The target is a bacterial Archease.

Target sequence: MCSSDYYSLFEHTADIGVEVKGKTLEEAIERLLLAFYDLNVSLDNVEERMDRVIKGEGETLQDSLVYLLEEALFLFDTEGFVGKHVDVKVEGNTINATVRGELFNPQKHEPKFEIKAITYHQMVIKETDEGFLIRVVFDV

Starting minibinder sequence: SAEEYLLARRDEILEIFKNYGIDDEEKIIDIAKEVLKRGRFTMDAVREVFKKHGLTNVSDETVKRVIRLLFTVRRRLRKQQ

Co-folded model of the target and the binder:
Amino acid sequence: MCSSDYYSLFEHTADIGVEVKGKTLEEAIERLLLAFYDLNVSLDNVEERMDRVIKGEGETLQDSLVYLLEEALFLFDTEGFVGKHVDVKVEGNTINATVRGELFNPQKHEPKFEIKAITYHQMVIKETDEGFLIRVVFDV
Amino acid sequence: SAEEYLLARRDEILEIFKNYGIDDEEKIIDIAKEVLKRGRFTMDAVREVFKKHGLTNVSDETVKRVIRLLFTVRRRLRKQQ
């Protein structure tokens, strides 16, 4: 609607790139999912009162990671579920996470960013000498 | 296009809304496209769009089904870019 033949809109990005490392792929994904929650809500006052099981099952590991994070975003957007502790198991390209936390309470918790979407932009999942490195860009 | 991805899933969309007396595909696609324009797909955001189109008393389960479908549509739109 706003674009034309002689100009294009420049997106002012507030996107957030996150990099995590772990000794295993599971640990790196655990830290990434925790970072996702901590970017949405300060985890300082989040308690482990309940759990949720989420899954990412894609054709590639990158797809599976996106699907997993989308499930986390879905639960946050629909229930306000905020994770404080994450256990991940990876089998092939399937990622299962058990997340312990509680529902967002504006009288108790401090919101931070509003993550709108998980992107494939500049996504990295790679093995390093020290374990695994993951990079993901969130659209905020 | 959003409409193309929504039409590819029209049987699922129609099934979601059948218990609420809506079988007009064009109306349902318009509702879905309006939700897609929201930044976040919260329960309140979706219910606001539903109310604008005369849909009230939609169950939480149904709203969540709509949200899940729209996450997939938005992801595919972003991958196409």

Every structure described here, and every gain, loss or tie in binding, is estimated by computation rather than measured.

Trial 1. With L to I at position 6, in helix 1, does the binder retain, exceed or fall short of the binding of the running best, for now the starting design?

Result: It is predicted to retain it. Neither leucine nor isoleucine makes lasting contact with the target, and the two are alike in size and hydrophobicity. The running best keeps L6.

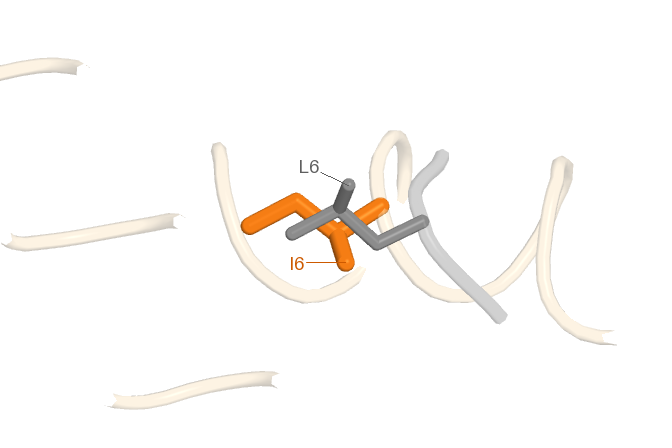
L to I at binder position 6, with the old side chain gray and the new one orange; target residues, blue in the close-ups, are too distant to appear here. Each close-up shows one of several predicted models, with close polar atoms joined by dashes; the text counts only contacts that most of the models share.

Trial 2. Is binding increased, decreased or unchanged by K to A at position 79, in the binder's helix 4?

Result: Decreased, in the prediction. K79 forms a salt bridge with the target's D63 and rests against its Y120. Alanine has neither the charge nor the reach for this and loses steady contact. The binder's R40 picks up the target's F76, apparently too little to compensate. K79 stays.

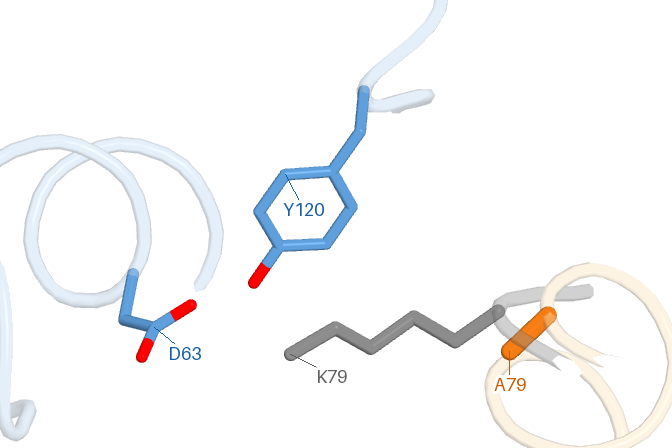
K to A at binder position 79, with target D63 and Y120.

Trial 3. Would F to V at position 71, in helix 4, leave the binder binding any differently from the running best?

Result: Yes, it is predicted to bind far more strongly. F71 lies against the target's E70, L73 and F74. Valine keeps only E70, while the binder's T42 gains contact with the target's D77. The contacts alone do not explain so large a gain. Possibly the rigid ring is too bulky here, and a smaller side chain lets the binder settle better. The V71 design becomes the running best.

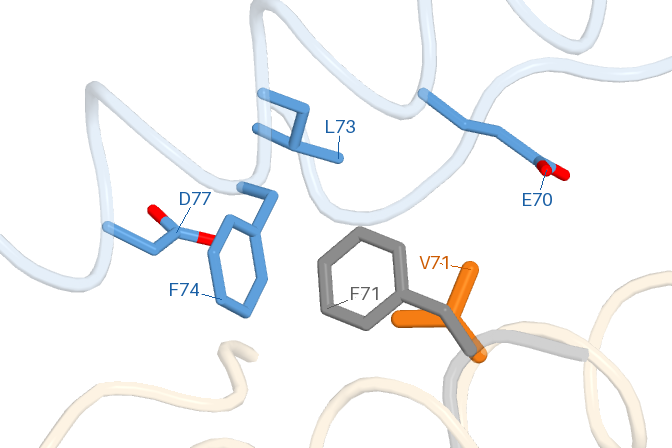
F to V at binder position 71, with target E70, L73, F74 and D77.

Trial 4. Is binding gained or reduced with R to K at position 40, in a binder loop?

Result: Predicted binding is reduced. R40 touches the target's D77 and E114 and forms a salt bridge with D77. Lysine moves the bridge to E114 and lets go of D77. Since the charge is unchanged, arginine's longer reach and broad guanidinium group are probably what suit this spot. R40 stays.

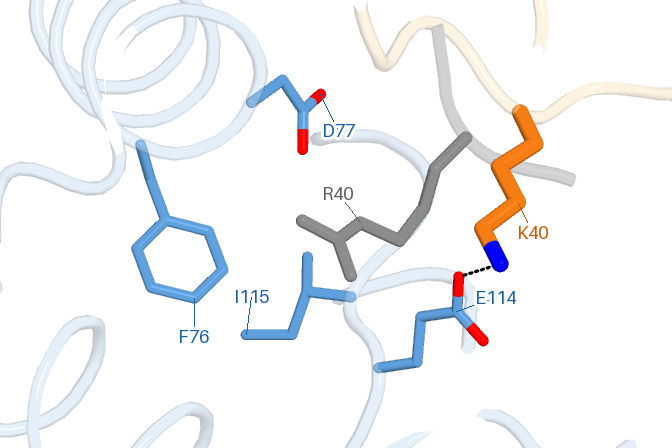
R to K at binder position 40, with target F76, D77, E114 and I115.

Trial 5. Does K to I at position 33, in helix 2, make a better, worse or equivalent binder?

Result: An equivalent one, as modelled. Neither side chain holds on to the target, which is probably why trading a charge for a hydrophobic group matters so little. The swap is not carried forward.

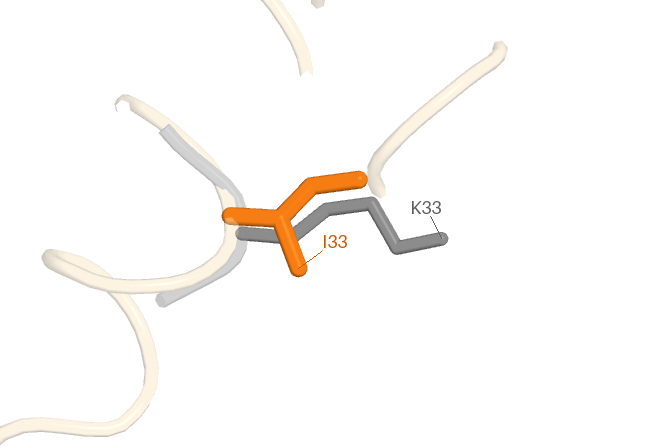
K to I at binder position 33, with no target residue near enough to draw.

Trial 6. With M to A at position 43, in helix 3, does the binder retain, exceed or fall short of the binding of the running best?

Result: It is predicted to fall far short. M43 sits against the target's T78, whereas alanine only grazes D77. The binder's K64 gains a salt bridge with the target's E79, without rescuing the design. Methionine's long nonpolar chain likely fills space that a methyl group leaves empty. M43 stays.

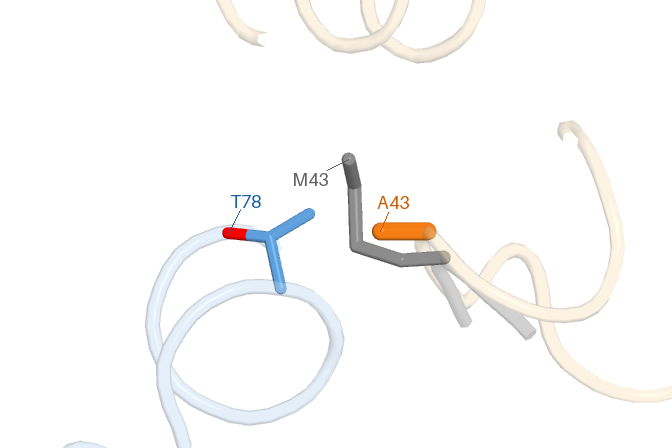
M to A at binder position 43, with target T78.

Trial 7. Is binding increased, decreased or unchanged by R to Q at position 74, in the binder's helix 4?

Result: Greatly decreased, by the computed estimate. R74 donates a hydrogen bond to the backbone of the target's K116 and lies along A117, in a strand. Glutamine only brushes these residues. It can also donate hydrogen bonds, but it is shorter and uncharged, and seems unable to reach that backbone effectively. R74 stays.

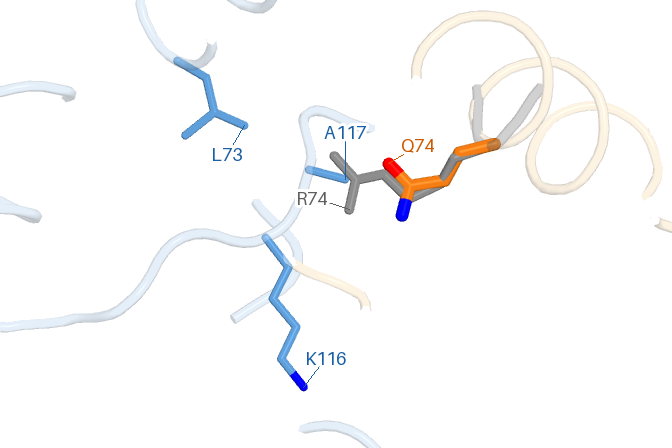
R to Q at binder position 74, with target L73, K116 and A117.

Trial 8. Would F to Y at position 41, in a loop, leave the binder binding any differently from the running best?

Result: Yes, it is expected to bind far more weakly. F41 has only glancing contact with the target's D77 and T78, and tyrosine only with D77. The neighbouring binder residue R40 also loses its close fit against D77. These small changes hardly explain the size of the drop, though the added hydroxyl may be hard to accommodate and may unsettle the loop. F41 stays.

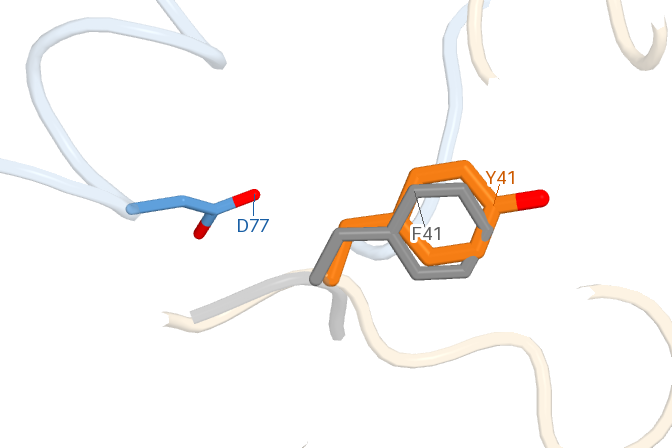
F to Y at binder position 41, with target D77.

Trial 9. Is binding gained or reduced with K to M at position 64, in the binder's helix 4?

Result: Reduced, according to the prediction. K64 lies across the target's F74 and T78, and methionine keeps F74 alone. Besides losing T78, the swap removes a positive charge facing an acidic stretch of the target, and either could account for the decline. K64 stays.

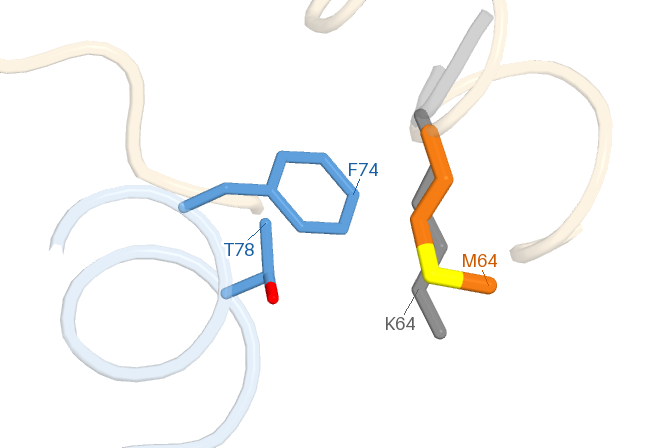
K to M at binder position 64, with target F74 and T78.

Trial 10. Does R to G at position 68, in helix 4, make a better, worse or equivalent binder?

Result: A much worse one, as modelled. R68 forms a salt bridge with the target's E71 and leans on its F74. Glycine loses the bridge and scarcely meets F74. The effects spread: the binder's R40, K64 and R75 lose their close fit with the target's D77, F74 and Y120 respectively, although I67 gains contact with T78. Glycine also tends to destabilize helices, so the cost may go beyond the missing side chain. R68 stays.

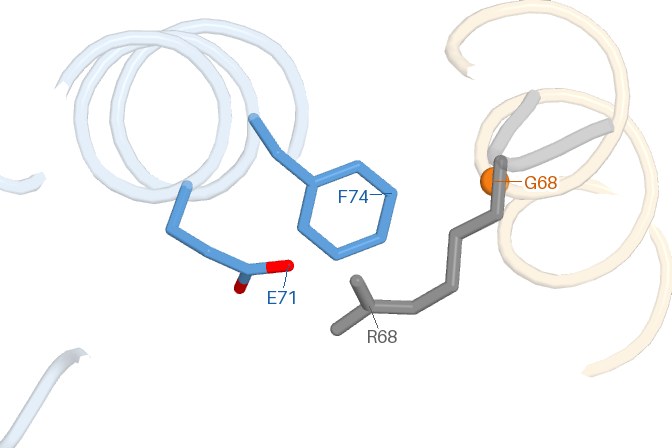
R to G at binder position 68, with target E71 and F74.

Trial 11. With F to L at loop position 41, does the binder retain, exceed or fall short of the binding of the running best?

Result: It is predicted to retain it. Leucine skims the target's D77 but no longer T78, and the binder's R74 loses contact with the target's A117 at no evident cost. Set beside tyrosine, this suggests that position 41 needs no aromatic ring but prefers a wholly nonpolar side chain. The running best keeps F41.

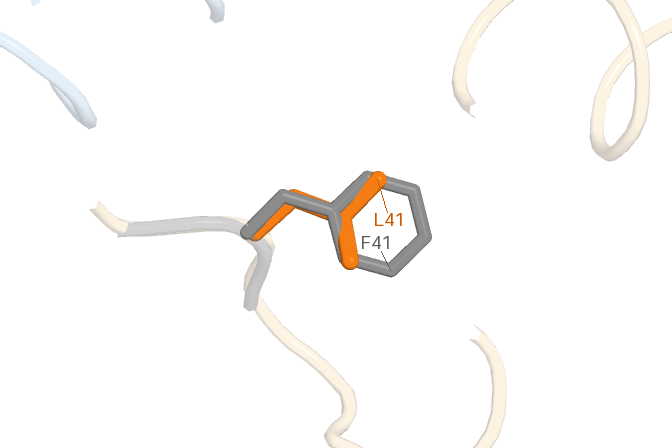
F to L at binder position 41, with no target residue near enough to draw.

Trial 12. Is binding increased, decreased or unchanged by V to M at position 71, in the binder's helix 4?

Result: Increased, in the prediction. Valine reaches only the target's E70, while methionine extends to L73 and F74 as well. The original phenylalanine touched these same residues yet fared much worse, so the manner of fit seems to matter: a flexible, unbranched chain may cover this largely hydrophobic patch without a ring's crowding. The M71 design becomes the running best.

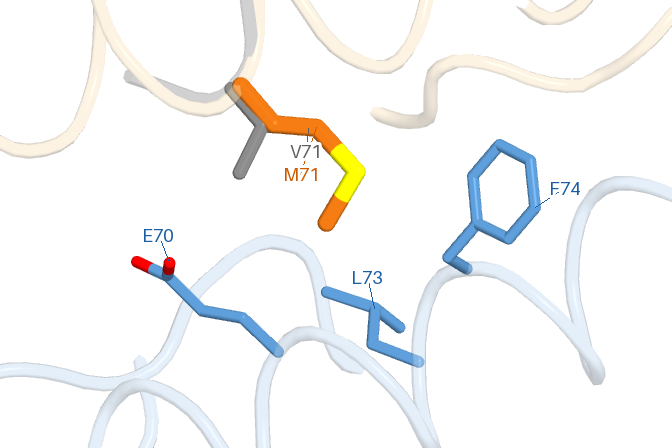
V to M at binder position 71, with target E70, L73 and F74.

Trial 13. Would D to E at position 30, in helix 2, leave the binder binding any differently from the running best?

Result: No, essentially no difference is predicted. The swap keeps the negative charge, and neither residue engages the target steadily. D30 stays.

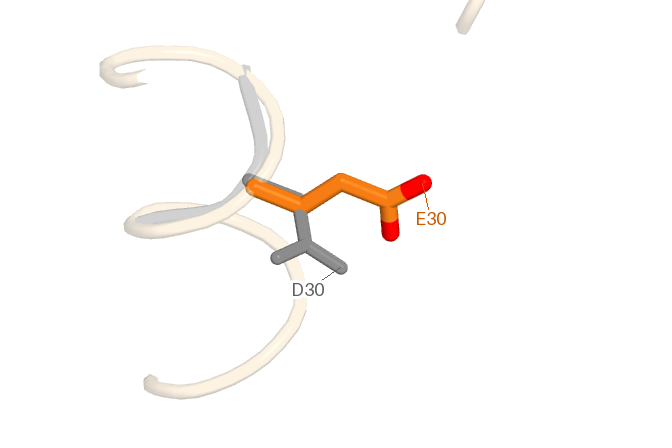
D to E at binder position 30, with no target residue near enough to draw.

Trial 14. Is binding gained or reduced with I to E at position 67, in the binder's helix 4?

Result: Predicted binding is sharply reduced. I67 rests on the target's F74 and T78. The glutamate variant cannot be placed reliably on the target, so its contacts are unknown. A plausible cause is that a carboxylate is costly to bury against an aromatic ring, especially on an already acidic surface. I67 stays.

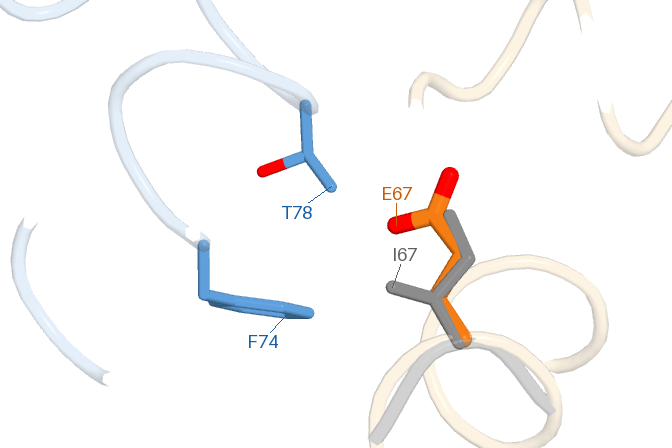
I to E at binder position 67, with the variant laid onto the earlier design's pose beside target F74 and T78.

Trial 15. Does R to L at position 78, in helix 4, make a better, worse or equivalent binder?

Result: A better one, as modelled. R78 contacts the target's A117 and D139 and forms a salt bridge with D139. Leucine gives up the bridge and lightly touches A117, I118, T119 and D139, while the binder's R40 gains contact with the target's F76. These contacts do not clearly explain the gain. Perhaps the bridge barely repays the cost of stripping water from its charges, and a compact, helix-favoring leucine sits more easily against the strands. The design with M71 and L78 becomes the running best.

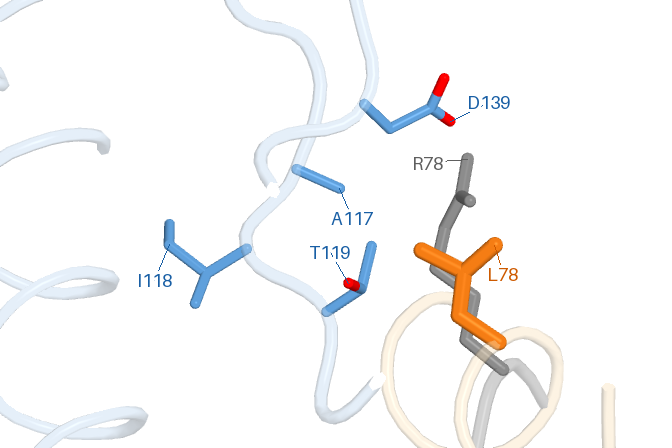
R to L at binder position 78, with target A117, I118, T119 and D139.

Trial 16. With M to E at position 71, in helix 4, does the binder retain, exceed or fall short of the binding of the running best?

Result: It is predicted to fall far short. M71 covers the target's E70, L73 and F74, but glutamate keeps only F74. The binder's R40 gains contact with the target's K116, to little avail. Valine did well with sparse contact, so the likelier problem is a negative charge placed on a hydrophobic patch beside E70. M71 stays.

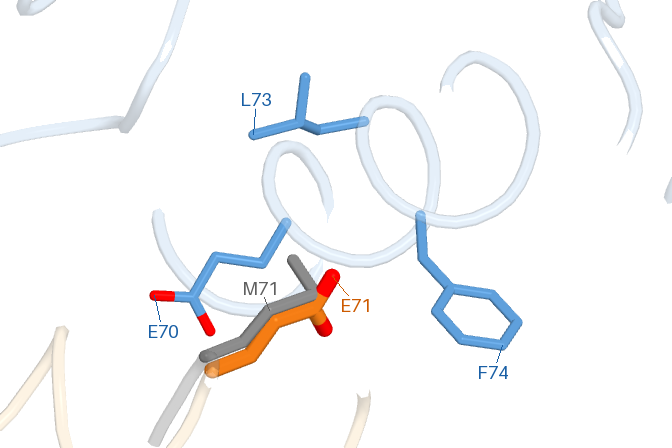
M to E at binder position 71, with target E70, L73 and F74.

Trial 17. Is binding increased, decreased or unchanged by E to S at position 34, in the binder's helix 2?

Result: About unchanged, by the computed estimate. Neither glutamate nor serine has a stable partner on the target, so the lost charge and length appear unimportant. E34 stays.

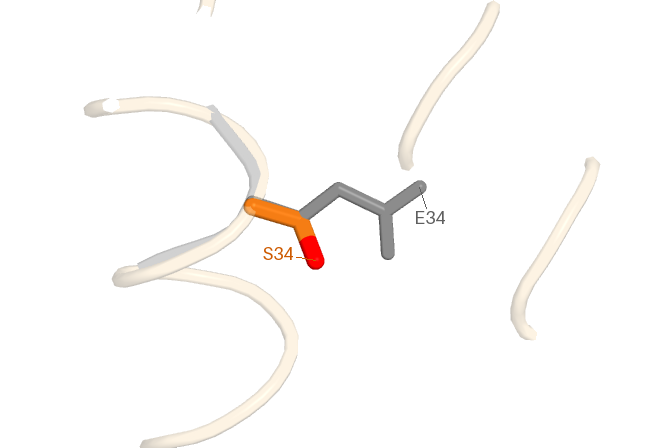
E to S at binder position 34, with no target residue near enough to draw.

Trial 18. Would K to I at position 33, in helix 2, now made alongside M71 and L78, leave the binder binding any differently from the running best?

Result: No, predicted binding is essentially the same. As before, neither side chain makes sustained contact with the target. K33 stays.

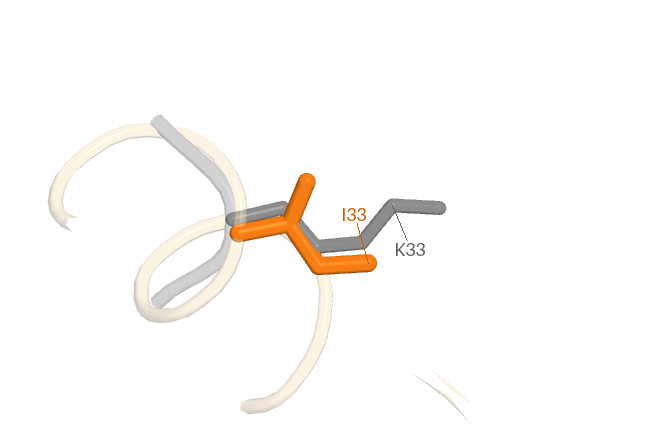
K to I at binder position 33 in the later design, with no target residue near enough to draw.

The best design overall differs from the start by F to M at position 71, reached by way of valine, and R to L at position 78. It is predicted to bind far better than the starting design, and its interface is modelled with confidence.

Final sequence: SAEEYLLARRDEILEIFKNYGIDDEEKIIDIAKEVLKRGRFTMDAVREVFKKHGLTNVSDETVKRVIRLLMTVRRRLLKQQ

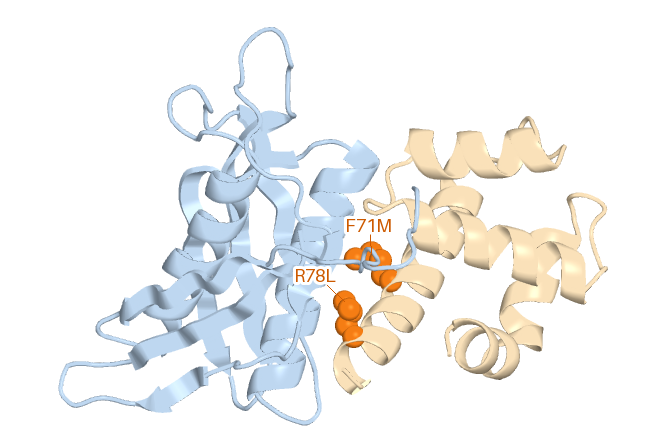
The whole final complex, with the target pale blue, the binder pale orange and the side chains that differ from the start as orange spheres.

Against this target, the predictions favor a nonpolar centre surrounded by long, positively charged side chains, carried mostly on the binder's helix 4. In the centre, binder I67 and M71 cover the target's F74, with M71 also reaching E70 and L73, and binder M43 meets T78. Position 71 does best with flexible methionine, followed by valine and then phenylalanine. Position 78 favors leucine over arginine, even at the price of a salt bridge.

Around that centre, the predictions favor keeping binder R40 for the target's D77, K64 for F74 and T78, R68 for E71, R74 for the K116 backbone, and K79 for D63 and Y120. Binder R75, which pairs with the target's E70 and touches Y67 and Y120, and binder T42, against D77, also contribute contacts but are not varied in any trial.

The predictions disfavor glutamate at binder positions 67 and 71, shorter replacements at 40, 43, 68, 74 and 79, methionine at 64, and tyrosine at 41, where phenylalanine and leucine serve about equally. The swaps tried at 6, 30, 33 and 34, away from the interface, make little predicted difference.